Q: What are the target and the starting binder?

A: The target is an FeS-binding protein from Cytophagales, possibly just one domain of it: MENKNLRIRINLDRSFHADDLKLRYTLVDTIEDRGIGEVWEEGMGDGYLELNVELDYSEEKVQEINSILASLGLKESTELFLEELE

The starting binder is a nanobody, numbered sequentially along its chain: QVQLVESGGGLVQAGGSLRLSCAASGRTFSILVMGWFRQAQGKEREFVATIFLRGGSTYYTNSVKGRFTISRDDATNTVYLQMNSLKPEDTAIYYCAAFVVIGLDPGGRRVYEIYWGQGTQVTVSS

Backbone model:
């Protein structure tokens, strides 16, 4: 069991719009409802939104994340970064 | 429902400062994020700054970092935008926005809505 951070960056190809928060919180809700991990930090910048998810890493959990992203139409616009905590 | 009232706009010289206020009323316990957006003449509304009410994290568009500060007074449900070192390109109508949980759908998921104030004009003269 390996506790890690999964940083999920959603690229928007434009300035952040307020409606983009609906998509972000839908993703947060889904990740936590499935018990995949705990979203502990929320981020944004020019042209992207970001989540940081603390999870007990497994390939299955990353596949679940990818499935969620695909169901939201986000898979092609999203980058995943697996990082050591701290 | 949530109502937002902005104040504090006006005319200011370049290099000057203004402080915008946005007072929220109604079902304010449902608000997740508050922020400021702006719209210059002939342009689309653009993000300026947000504050996440749980945890208090703040984010800014790059062009205002180091000059603008968003903050919140939880006791009054008011969000502020302190704008320092103002430039003519900051001239715009500034809108307060609140991102709000309005209920649950049949599957038990949160339903969200965005509420906007009427805007306050900021004009920065050169």

Q: Where do they meet?

A: The nanobody covers a target helix bearing A18, L21, K22, Y25 and D29, a strand bearing E42 to M44, and the loop residues F16 and D46. All three CDR loops and some framework residues take part. Every structure and outcome here is computed, with binding judged from predicted interfaces rather than measured.

Q: The binder's F99, in CDR3, rests against target L21, K22 and Y25. What does F99V do?

A: It is predicted to be harmless, and the parent sequence stays. Valine keeps L21 and Y25 but loses K22, so an aromatic ring seems unnecessary here.

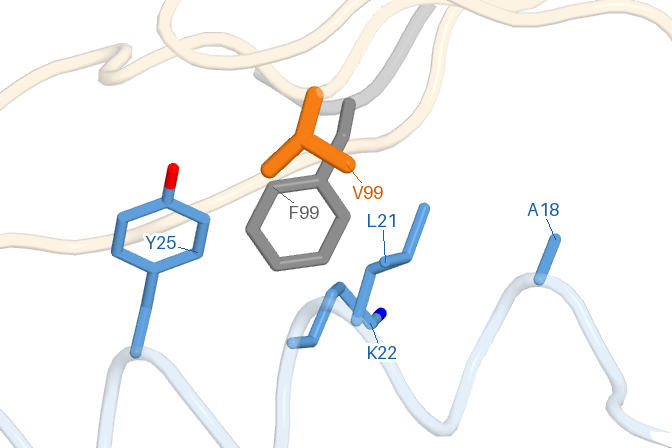
F99V beside target A18, L21, K22 and Y25, with the old side chain gray, the new one orange and target residues blue. These views use one predicted model apiece and draw its polar contacts as dashes; some don't hold up in repeat predictions, and the text doesn't count them.

Q: In CDR2, Y59 lies along target E42, G43 and M44 and hydrogen-bonds to the E42 backbone. How does Y59H fare?

A: The mutant ranks level and is not kept. Histidine still covers G43 and M44 but lets go of E42, suggesting that hydrogen bond contributes little.

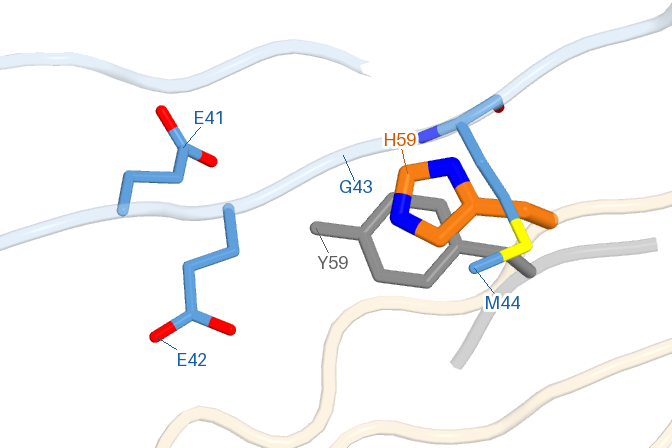
Y59H with target E41, E42, G43 and M44.

Q: V33, in CDR1, touches target L21 and Y25. What about V33W?

A: It ranks lower and is dropped. No reliable binding pose emerges, so there are no contacts to read. Tryptophan may be too bulky among these particular neighbors.

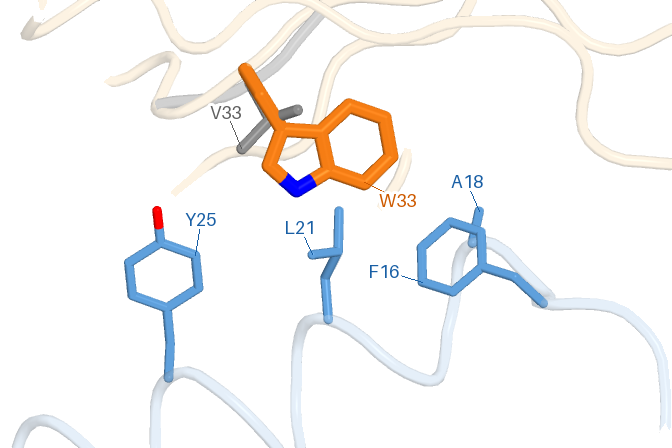
V33W laid onto the parent sequence's pose, with target F16, A18, L21 and Y25.

Q: R110, in CDR3, forms a salt bridge with target D29. And R110K?

A: The ranking holds steady, so arginine stays. Lysine makes the same bridge, and either positive side chain appears to serve.

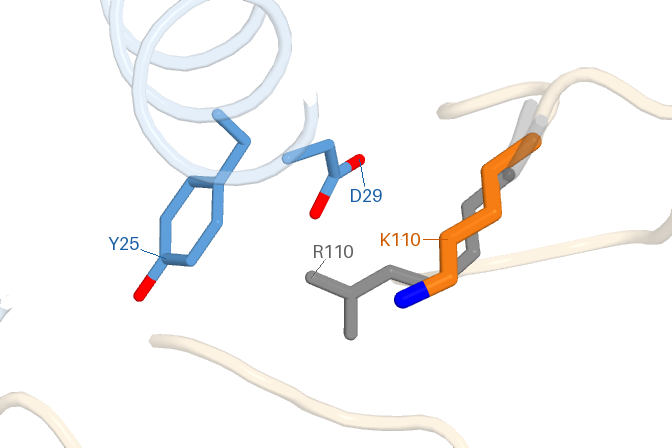
R110K with target Y25 and D29.

Q: CDR3's I114 sits against target A18, D19 and K22. What happens with I114K?

A: This edit is expected to hurt and is discarded. The complex cannot be modelled with confidence. Lysine plausibly spoils a compact nonpolar contact while bringing positive charge near the target's K22.

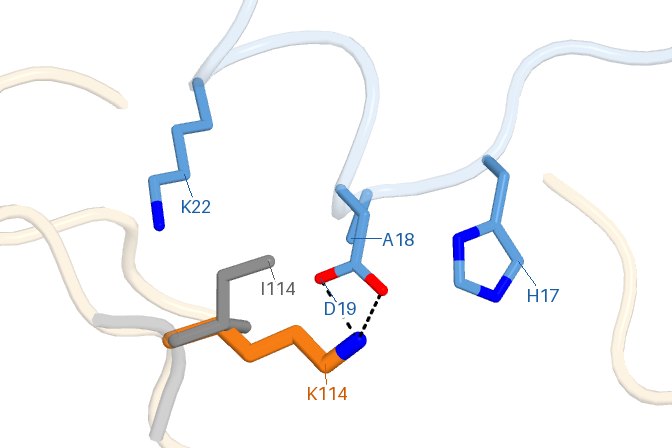
I114K with target H17, A18, D19 and K22.

Q: What if F99, against target L21, K22 and Y25, takes the edit F99R?

A: The mutant ranks far lower and is rejected. Its placement on the target is uncertain. Since valine is tolerated, the likely trouble is a charge pushed into a greasy patch, again beside K22.

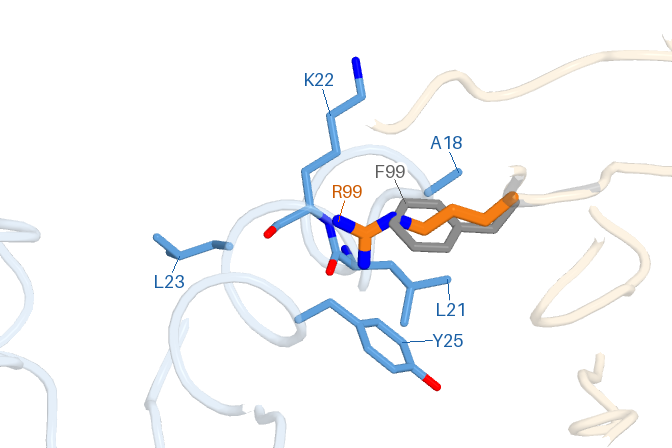
F99R laid onto the parent sequence's pose, with target A18, L21, K22, L23 and Y25.

Q: CDR1's L32 leans on target Y25. How does L32I compare?

A: It is predicted to be harmless, with no gain to carry forward. Isoleucine also meets Y25, which seems to accept either branching pattern.

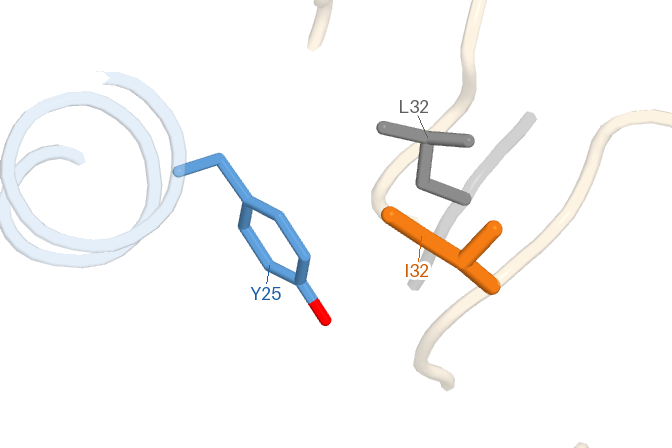
L32I with target Y25.

Q: T50, in CDR2, only grazes target M44. What does T50F bring?

A: The mutant ranks about the same, and threonine remains. The ring reaches target F16, L21 and M44, while the binder's R109 and I114 lose some packing. The contacts do not clearly explain why the added hydrophobic surface earns nothing.

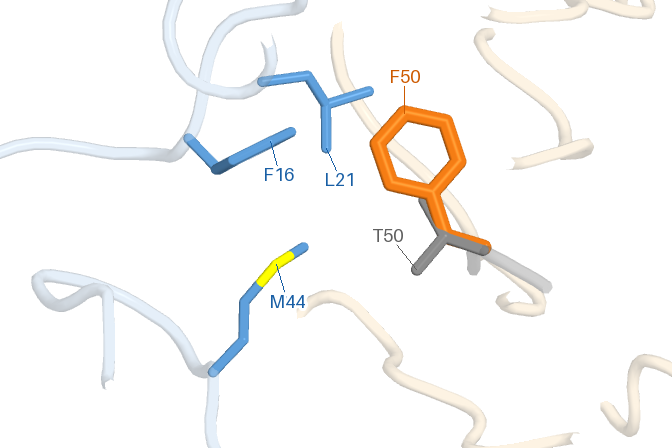
T50F with target F16, L21 and M44.

Q: Y112, in CDR3, lies against target Y25 and hydrogen-bonds to D29. What about Y112R?

A: That is predicted to be harmful, so tyrosine stays. No dependable pose is found. Arginine could in principle pair with D29, but it probably cannot replace a ring that both packs and donates a hydrogen bond.

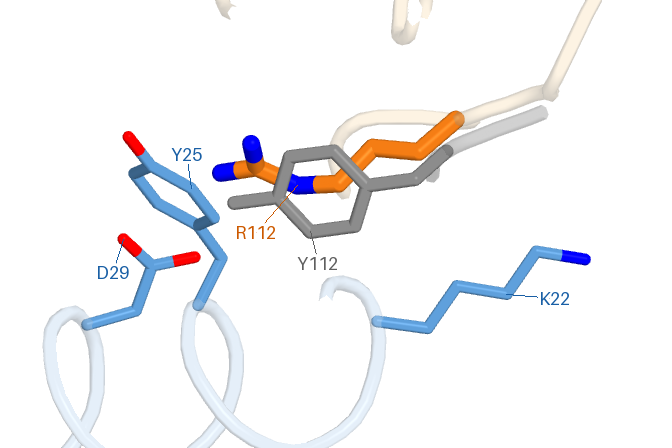
Y112R laid onto the parent sequence's pose, with target K22, Y25 and D29.

Q: CDR3's R109 touches and hydrogen-bonds to target T30, and forms a salt bridge with target D33. What follows from R109A?

A: The ranking barely moves, and the parent sequence is unchanged. Alanine makes no consistent target contact, and the bridge from binder E113 to target K22 also disappears. These polar links look dispensable, perhaps because water competes for them.

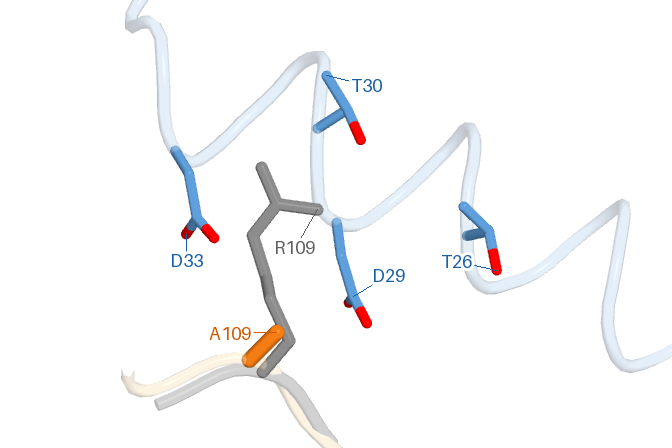
R109A with target T26, D29, T30 and D33.

Q: Back at the binder's V33, touching target L21 and Y25, how does V33K do?

A: It is expected to hurt badly and is set aside. The prediction settles on no trustworthy pose. Burying lysine's charge against these uncharged, hydrophobic side chains is the likely cost.

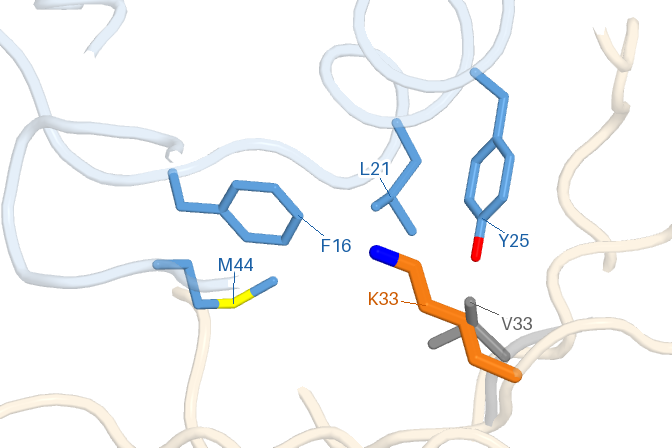
V33K laid onto the parent sequence's pose, with target F16, L21, Y25 and M44.

Q: F99 still contacts target L21, K22 and Y25. What does F99L give?

A: This mutant ranks higher and becomes the parent sequence. Leucine keeps all three contacts. Binder F37 picks up target H17 and Y112 now packs against D29, while R109 and I114 lose some packing. Leucine may fit best because it reaches farther than valine with less bulk than phenylalanine.

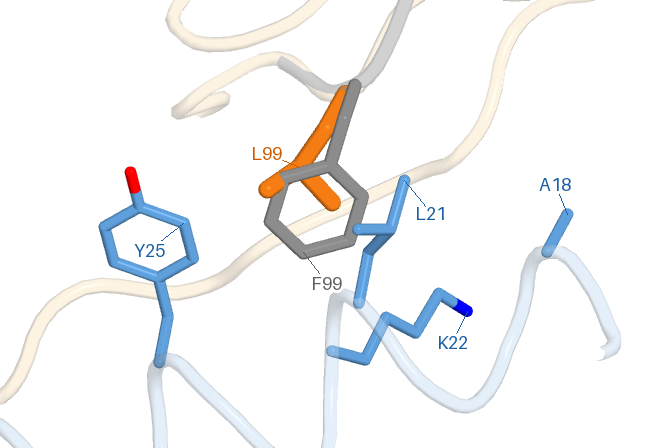
F99L with target A18, L21, K22 and Y25.

Q: With L99 in place, R110 still bridges to target D29. How does R110F fare?

A: It ranks lower, so arginine is retained. Phenylalanine scarcely reaches D29 and cannot pair with its charge. Together with the lysine result, this suggests the positive charge is what matters.

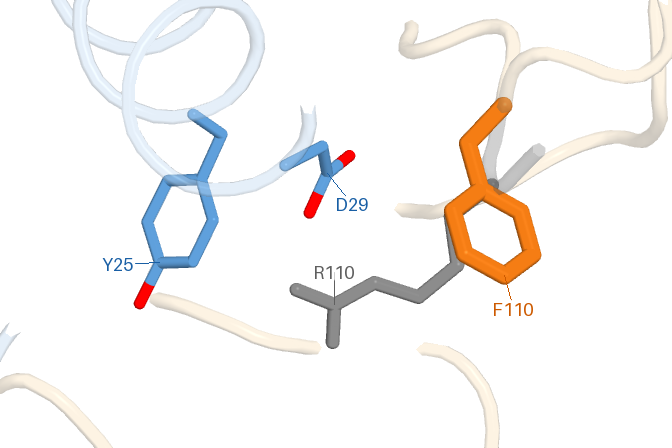
R110F with target Y25 and D29.

Q: I114 now contacts target A18 and K22. What about I114Y?

A: The edit is predicted to be harmful and is not adopted. Tyrosine keeps both contacts and adds a hydrogen bond to the A18 backbone. However, binder F37 loses target H17, and binder T61 loses its hydrogen bond to target D46. The larger ring may nudge the framework out of place.

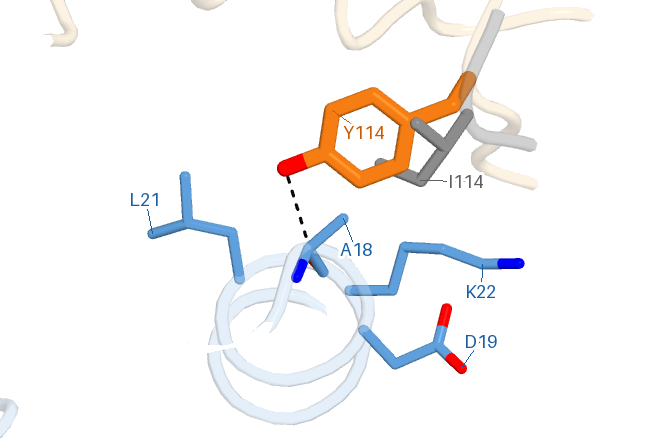
I114Y with target A18, D19, L21 and K22.

Q: V33 touches target L21 and Y25 in this parent sequence too. What does V33W do here?

A: It ranks far higher and joins F99L in the new parent sequence. Tryptophan packs against target F16 and L21, giving up Y25, which now hydrogen-bonds to the backbone of binder L32. Binder F52 moves off target R24 and Y25 toward E42 and G43.

The same edit ranks lower alongside F99, and the two mutants differ only at position 99. Positions 33 and 99 both face target L21, so the smaller leucine probably leaves room for tryptophan to fill the hydrophobic patch.

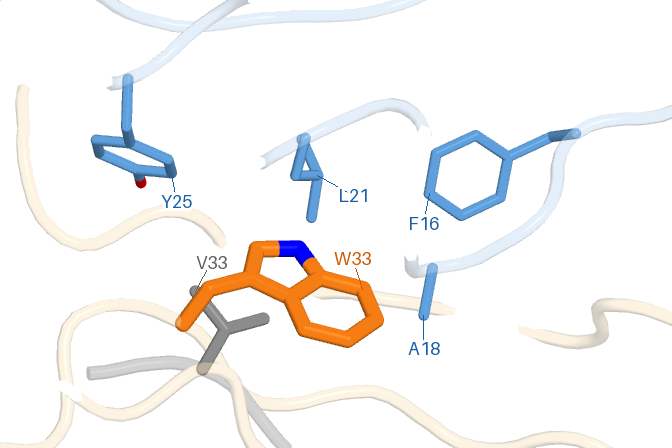
V33W with target F16, A18, L21 and Y25.

Q: Y59 now lies on target M44 and G45 and hydrogen-bonds to the D46 backbone. How does Y59H compare in this setting?

A: It is again predicted to be harmless, and tyrosine stays. Histidine covers the same residues and also hydrogen-bonds to D46, so either polar ring appears adequate.

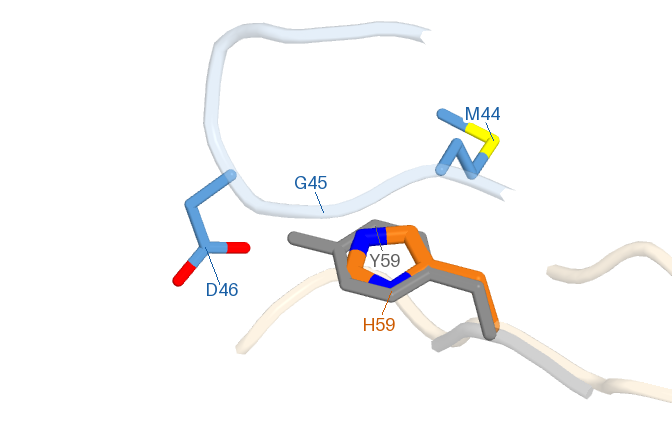
Y59H with target M44, G45 and D46.

Q: Which design comes out best overall?

A: The one carrying V33W/F99L, which ranks far higher than the start, with a moderately confident predicted interface: QVQLVESGGGLVQAGGSLRLSCAASGRTFSILWMGWFRQAQGKEREFVATIFLRGGSTYYTNSVKGRFTISRDDATNTVYLQMNSLKPEDTAIYYCAALVVIGLDPGGRRVYEIYWGQGTQVTVSS

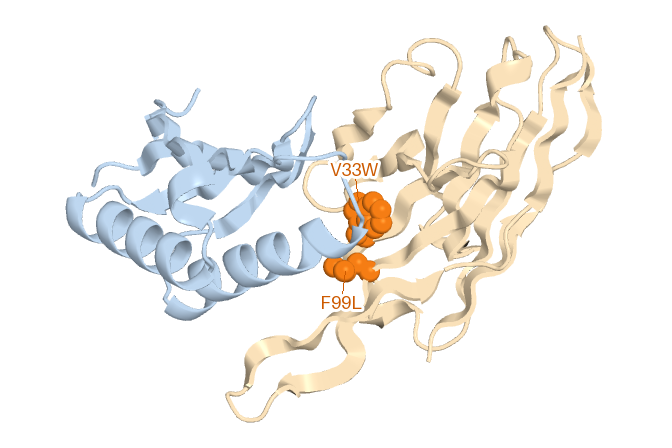
The final complex, with the target pale blue, the binder pale orange and the side chains that differ from the start as orange spheres.

Q: What does this target want from a binder?

A: The predictions favor a well-fitted hydrophobic center over target F16, L21 and Y25. Leucine at binder position 99 and tryptophan at 33 supply it, and the tryptophan is predicted to help only once the leucine is present.

Around that center, they favor tyrosine at binder position 112 against target Y25 and D29, a positive side chain at 110 for D29, and compact isoleucine at 114 against A18 and K22. The binder's F37, F47, F52 and R54 also make contacts in the final model, but no edit tests them. Binder positions 32, 50, 59 and 109 tolerate the substitutions tried.

The changes to avoid are positive charges at binder positions 33, 99, 112 and 114, tyrosine at 114, loss of the charge at 110, and large rings at both 33 and 99. Extra contacts alone do not ensure better predicted binding; each side chain has to suit both the target and its own neighbors.